# Fitting a nanobody to a DUF5615 surface

How should a binder cover a surface where oily side chains lie among charged ones? This site, on a DUF5615 domain-containing protein from Halobacteria, mixes leucines, valines and aromatic rings with acidic residues, an arginine and exposed backbone. Burying nonpolar groups is generally favorable, but polar groups that lose their water need new partners.

Target sequence: MASFDILLDENIEPFHDELRSLGHNATHVLDVPELGEGAQDEPDILPWLQANDTILFTQDDHWIGADSSDPQNAIDPARTAGVLWLKDESMTPGQQITAIRVIATLLSAADLNGEYVEVTKRWLDYIE

Starting nanobody: ELQLVESGGGLVQAGGSLTVSCAASGFTIGPNVMGWSRQAPGKERELVAGISTGGRTAYADTVKGRFTISRDNAKNTLYLQMNSLKPEDTAMYYCARIEPRPDFLTKPGYWGQGTQVTVSG

This is the structural model for those sequences.
């Protein structure tokens, strides 16, 4: 399983300790000293992600570029180290962690660079 | 020019075994994530097995324990060994280079023309 550097966005439940136990370098935006409460996507979070080569896990479609509901104001994933987009917000934290584990079985951080991948319940149909 | 050419499909009785192969040309399979997808009539194409650049594998739960993905980098060839075949496994099987994209579980990156596997009985 590949090891990801992952930032959990503010609206994602804080399961970064569980990801760390699986071998990922995970943190939550509220725990990053440079960011904290009130950090904004483009002036704050994006530069931090770039400086730290860190994948973003988010439910906000602002990060999926042209596929966003508001693409004119969206951030292009090509500017990131990768985006894991929680499309199916009904997934429990345990299901989200399982999806990340399967994704990390097939894909490396290099594969995700500049791309986004939908996180949905379909990932739960796969076993390593 | 990039090509993936599947072969080895055919008619097999339920409970039987079959190996399908995929010869790649125009690129090397070793540094790429590779996979096998299948499409049955009236259904979406689905990834059934994937193999990472480091050799880690993942399988659809419907085939786990019955199917084995492997590759021979020296021959630039990908394999899918299928055991304990069921009529539900009847599908066109496609070799794929997996490119990360939003929905790659149903739309892997590049794939060939496919090889038909038909399981009777």
């Amino acid at each position: 399983m590949a090891s990801f550097d992952i930032l959990l966005d503010e609206n994602i439940e804080p399961f970064h300790d569980e990801l760390r136990s699986l071998g990922h370098n995970a943190t939550h935006v509220l725990d990053v000293p440079e960011l904290g409460e009130g950090a904004q996507d483009e002036p704050d979070i994006l530069p931090w992600l770039q400086a730290n080569d860190t994948i973003l896990f988010t439910q906000d479609d602002h990060w999926i570029g042209a596929d966003s509901s508001d693409p004119q104001n969206a951030i292009d994933p090509a500017r990131t180290a990768g985006v894991l987009w929680l499309k199916d917000e009904s997934m429990t934290p345990g299901q989200q962690i399982t999806a990340i584990r399967v994704i990390a079985t097939l894909l490396s951080a290099a594969d995700l660079n500049g791309e986004y991948v939908e996180v949905t319940k379909r990932w739960l149909d796969y076993i390593e | 020019e990039l090509q993936l050419v599947e072969s080895g499909g055919g008619l097999v009785q339920a409970g039987g075994s079959l190996t399908v192969s995929c010869a790649a040309s125009g690129f090397t399979i070793g540094p790429n994530v590779m996979g096998w997808s299948r499409q049955a009539p009236g259904k979406e194409r689905e990834l059934v097995a994937g193999i990472s650049t480091g050799g880690r594998t993942a399988y659809a739960d419907t085939v786990k324990g019955r199917f084995t993905i492997s590759r021979d980098n020296a021959k630039n060839t990908l394999y899918l060994q299928m055991n304990s075949l069921k009529p539900e496994d009847t599908a066109m099987y496609y070799c794929a280079r997996i490119e990360p994209r939003p929905d790659f579980l149903t739309k892997p990156g590049y794939w060939g023309q496919g090889t038909q596997v038909t399981v009777s009985g």

All structures and outcomes here come from computer modelling, so they are plausible but untested by experiment. Numbering runs sequentially along each chain and follows no antibody scheme. Each candidate carries one binder mutation and is compared with the reference, the best design up to that point.

## 1. R56D

Problem: Binder R56, in CDR2, lies against target M1 and T105 and hydrogen-bonds to the T105 backbone. What happens when a shorter, oppositely charged aspartate replaces it?

Solution: Predicted affinity rises, and R56D joins the reference. D56 gives up the arginine's contacts and hydrogen-bonds to the backbone of target M1. A carboxylate may suit the start of the target chain, where the backbone offers hydrogen-bond donors and possibly a positive charge.

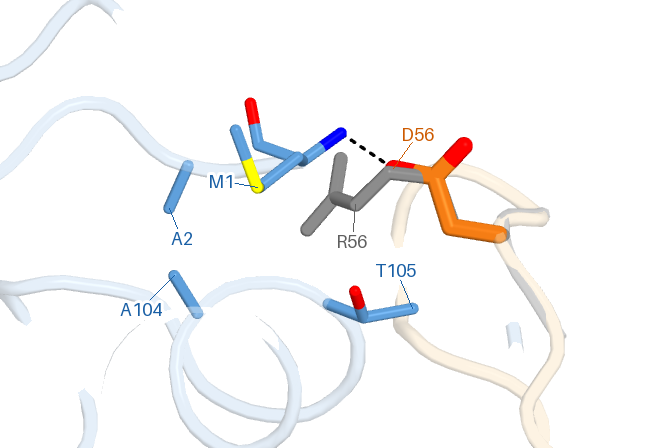
R56D is shown with the old side chain in gray, the new one in orange, and target M1, A2, A104 and T105 in blue. Throughout, dashed lines are the polar contacts of just the one model drawn; the description keeps to bonds found in a majority of the models.

## 2. S52V

Problem: The small, polar S52 of CDR2 rests against target L106, a helix residue. How does a nonpolar valine fare here?

Solution: The candidate ranks far worse and is dropped. The model cannot place this binder reliably, so there are no new contacts to interpret. One possibility is that branched valine needs more room than serine's position offers.

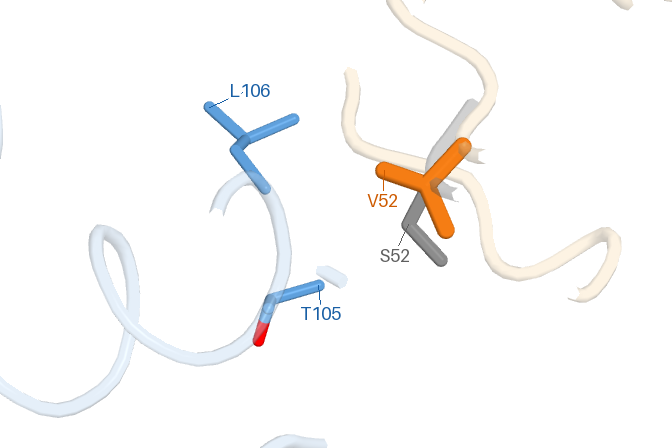
S52V is shown with target T105 and L106.

## 3. P102F

Problem: In CDR3, P102 meets target strand residues Y116 and E118, and its backbone hydrogen-bonds to that of E118. What does phenylalanine do in its place?

Solution: The mutation is predicted to be neutral, so the reference keeps proline. F102 only grazes those target residues, the hydrogen bond is lost, and binder D103 comes near the like charge of target E118. These changes look unfavorable and do not explain the even result.

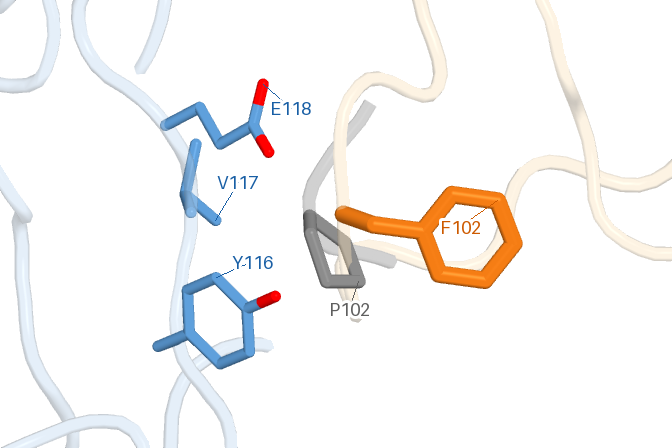
P102F appears beside target Y116, V117 and E118.

## 4. A58I

Problem: A58, in CDR2, touches target L106. What follows when its methyl group grows into an isoleucine side chain?

Solution: A58I is expected to help and is carried forward. I58 keeps the contact with target L106 and also reaches V102, T105 and Y126, while binder V33 and F104 now meet L106 too. The larger side chain probably fills a gap between the target's helix and its C-terminal loop, burying more nonpolar surface.

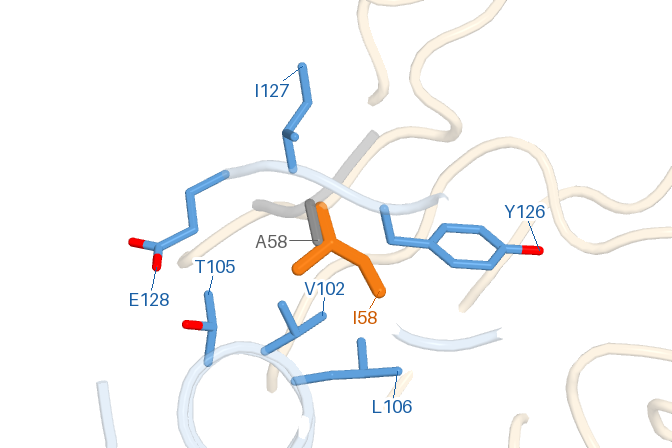
A58I is drawn with target V102, T105, L106, Y126, I127 and E128.

## 5. G50V

Problem: G50 of CDR2 has no side chain and makes only marginal contact with target L106. How does valine compare?

Solution: Predicted affinity falls sharply, and glycine stays. V50 does contact target L106, and binder I58 reaches target E128, but binder V33 loses its contact with L106. The added bulk likely disturbs the fit of the neighboring residues around that leucine.

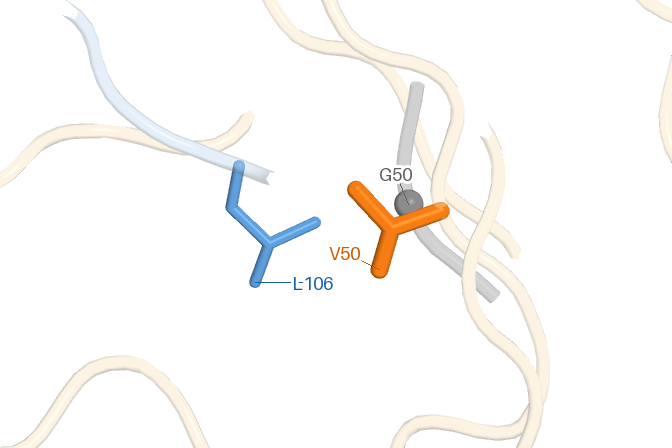
G50V is shown next to target L106.

## 6. I51M

Problem: The next CDR2 residue, I51, only brushes target L106. What is the effect of an unbranched, more flexible methionine?

Solution: The candidate ranks about the same and is not adopted. M51 is just as peripheral to target L106, which suggests that this side chain contributes little to the interface.

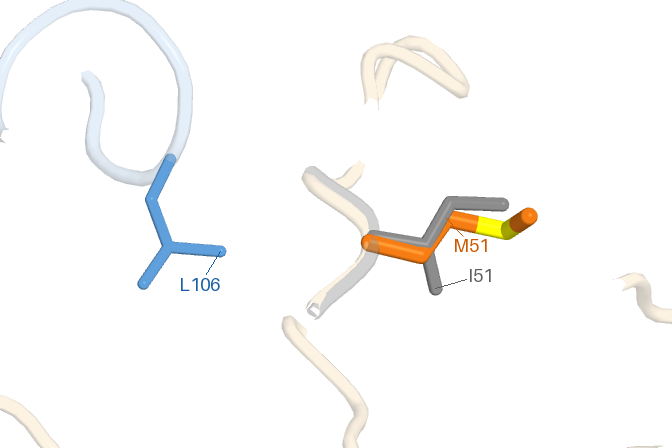
I51M appears with target L106.

## 7. G50N

Problem: Binder G50, at the edge of contact with target L106, now becomes a polar asparagine. What is the result?

Solution: G50N is predicted to be strongly deleterious, and the reference stands. N50 presses against target L106, while binder I58 loses contact with target Y126. Since a polar and a nonpolar replacement both fare badly, the likely cause is lack of space, or a backbone shape that favors glycine.

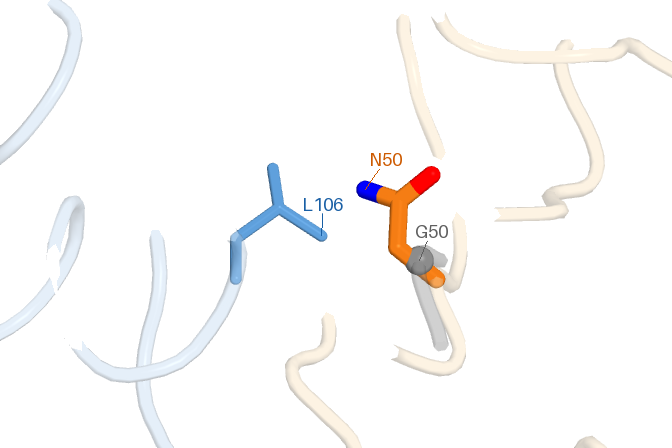
G50N is drawn beside target L106.

## 8. T57V

Problem: T57, in CDR2, has only faint contact with target T105, I127 and E128. Valine keeps its shape but swaps the hydroxyl for a methyl. How does it rank?

Solution: It ranks roughly level with the reference, which retains threonine. V57 remains on the fringe of the same target residues, so the hydroxyl seems to matter little to the interface.

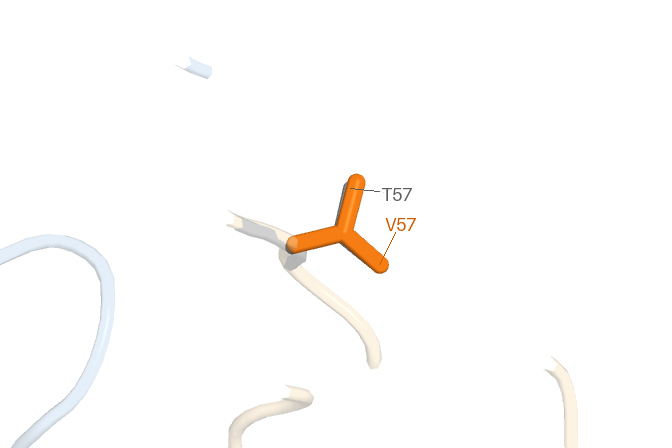
T57V is shown with no target residue near enough to be drawn.

## 9. F104P

Problem: The aromatic F104 of CDR3 lies against target L106, L107, V117 and W123. What happens with a smaller, conformationally restricted proline?

Solution: This candidate is predicted to bind better and becomes the reference. P104 keeps only target V117 and W123 as partners, and binder P100 loses its contact with target L107. The contacts alone do not explain the gain. Proline may hold CDR3 nearer its bound shape, or removing the large ring may ease crowding.

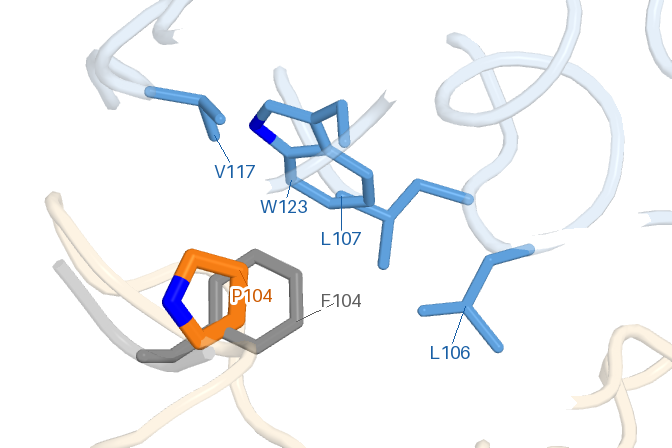
F104P appears with target L106, L107, V117 and W123.

## 10. Y59N

Problem: The backbone of Y59, in CDR2, hydrogen-bonds to the backbone of target I127. What comes of exchanging its ring for asparagine's small amide?

Solution: Predicted affinity is essentially unchanged, and tyrosine stays. N59 makes the same bond, although binder K64 loses its hydrogen bond to the backbone of target E128. Position 59 probably works through its main chain, which asparagine supplies equally well.

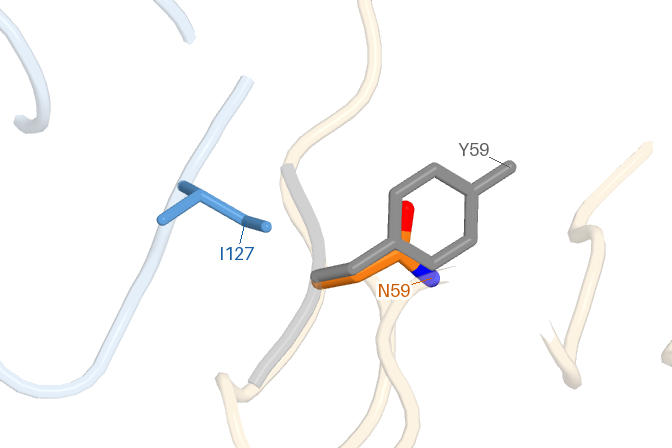
Y59N is shown beside target I127.

## 11. L105D

Problem: Binder L105, in CDR3, sits against target R122, W123 and Y126. How does a negatively charged aspartate fare among an arginine and aromatic rings?

Solution: L105D is expected to hurt and is set aside. D105 keeps only a glancing contact with target R122. That arginine loses its salt bridge to binder E44 and its contact with binder T106, and the backbone bond between binder P102 and target E118 also goes. Leucine probably shields the target's rings from water and steadies the nearby contacts, which a short, charged side chain would do poorly.

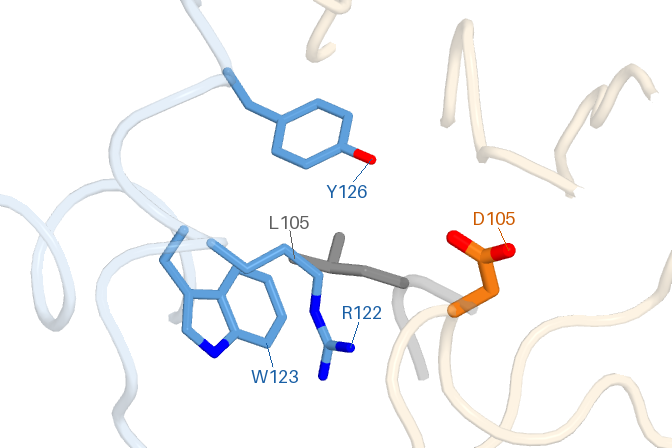
L105D is drawn with target R122, W123 and Y126.

## 12. S52F

Problem: Binder S52 still rests on target L106. What does a large, flat phenylalanine do at this CDR2 position?

Solution: The candidate is predicted to bind far worse, so serine remains. F52 contacts target L106, as binder framework residue L47 now does, but binder I58 loses target V102. Taken with S52V, this suggests that position 52 has little room for nonpolar bulk, though loss of the serine hydroxyl could also contribute.

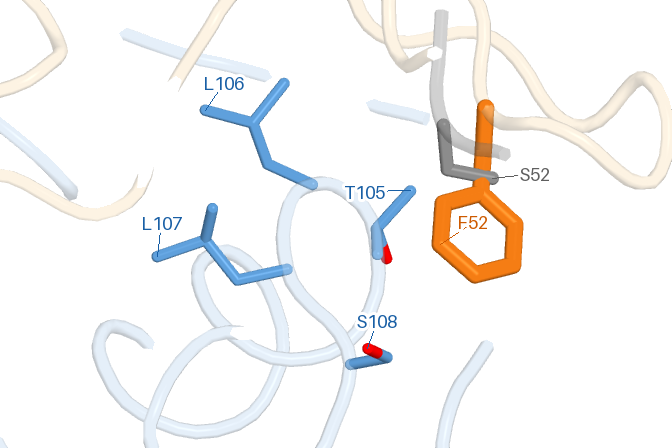
S52F appears with target T105, L106, L107 and S108.

## 13. I58L

Problem: Binder I58 spans target V102, T105, L106 and Y126. Leucine has the same atoms but branches farther from the backbone. How does it compare?

Solution: The exchange is predicted to be neutral, and isoleucine is kept. L58 holds the same target partners and adds I127 and E128. Either isomer apparently fills the nonpolar gap, and the extra reach brings no evident benefit.

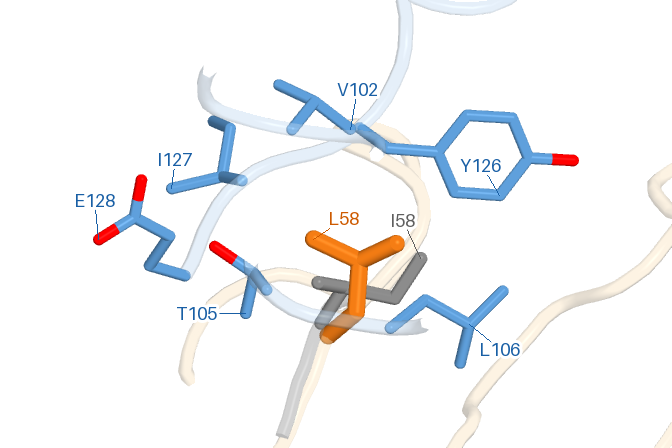
I58L is shown with target V102, T105, L106, Y126, I127 and E128.

## 14. Y59D

Problem: Binder Y59, paired through its backbone with target I127, now becomes aspartate. What does a negative charge do here?

Solution: The ranking hardly moves, and the reference is unchanged. D59 preserves the backbone bond. Target E128 gains a contact with binder I58 and loses the hydrogen bond from binder K64. As with asparagine, the main chain seems to be what counts.

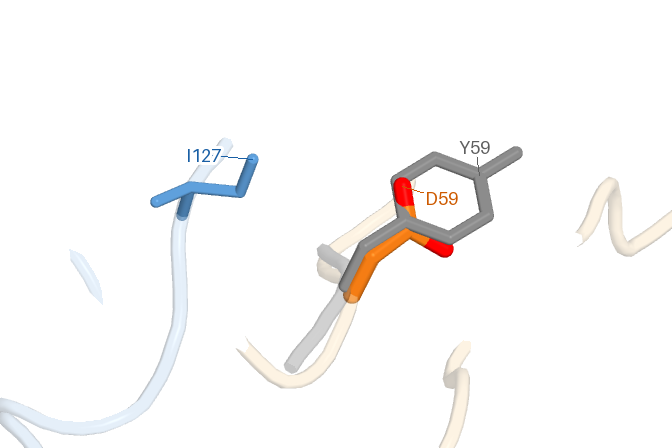
Y59D is drawn next to target I127.

## 15. R101M

Problem: R101, in CDR3, skims target Y116 and V117. What follows when methionine removes its positive charge but keeps a long side chain?

Solution: R101M is expected to make little difference and is not carried forward. M101 makes equally slight contact with the same target residues, so neither side chain appears to be much involved.

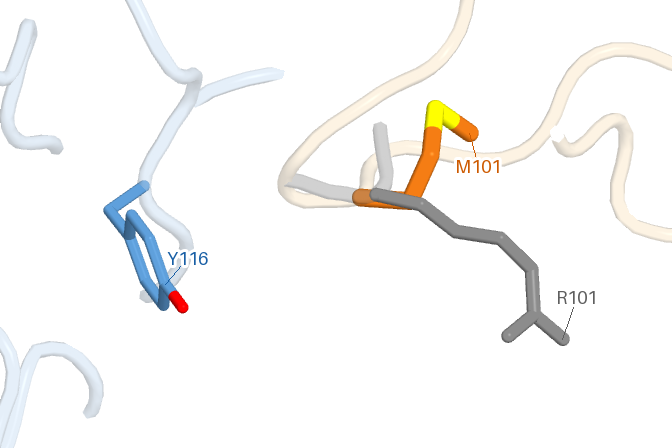
R101M appears beside target Y116.

## What this target asks of a binder

The best design overall combines R56D, A58I and F104P. It ranks far better than the start, and its interface is modelled with confidence.

Final nanobody: ELQLVESGGGLVQAGGSLTVSCAASGFTIGPNVMGWSRQAPGKERELVAGISTGGDTIYADTVKGRFTISRDNAKNTLYLQMNSLKPEDTAMYYCARIEPRPDPLTKPGYWGQGTQVTVSG

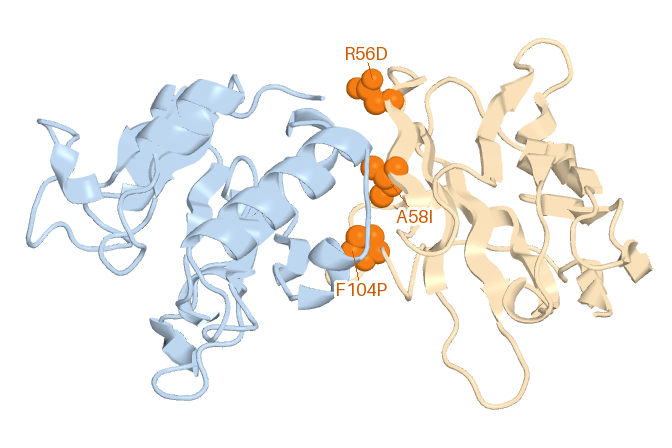
The whole final complex is shown with the target in pale blue, the binder in pale orange, and side chains that differ from the start as orange spheres.

The predictions favor nonpolar cover around target L106, placed where there seems to be room. Binder position 58 does well with isoleucine or leucine, which reach from the target helix to Y126, while binder V33 and I98 also meet L106. Binder positions 50 and 52 do best as glycine and serine: every larger residue tried there ranks far worse.

In CDR3, the predictions favor proline over phenylalanine at 104, against target V117 and W123. At binder 105 they favor a nonpolar leucine against target R122, W123 and Y126.

Polar contacts surround this core. Aspartate is preferred to arginine at binder 56, beside the target's N-terminus, and binder E44 forms a salt bridge with target R122. Binder L47, Y59, D61 and K64 hold the target's C-terminal stretch through hydrogen bonds involving backbone atoms. Binder positions 51, 57, 59, 101 and 102 tolerate the replacements tried, without gain.

The predictions argue against adding bulk at binder 50 or 52, and against trading binder L105 for an acid, even beside a target arginine. They also caution against judging by contacts alone, since a side chain can touch more of this target while predicted affinity falls, or less while it rises.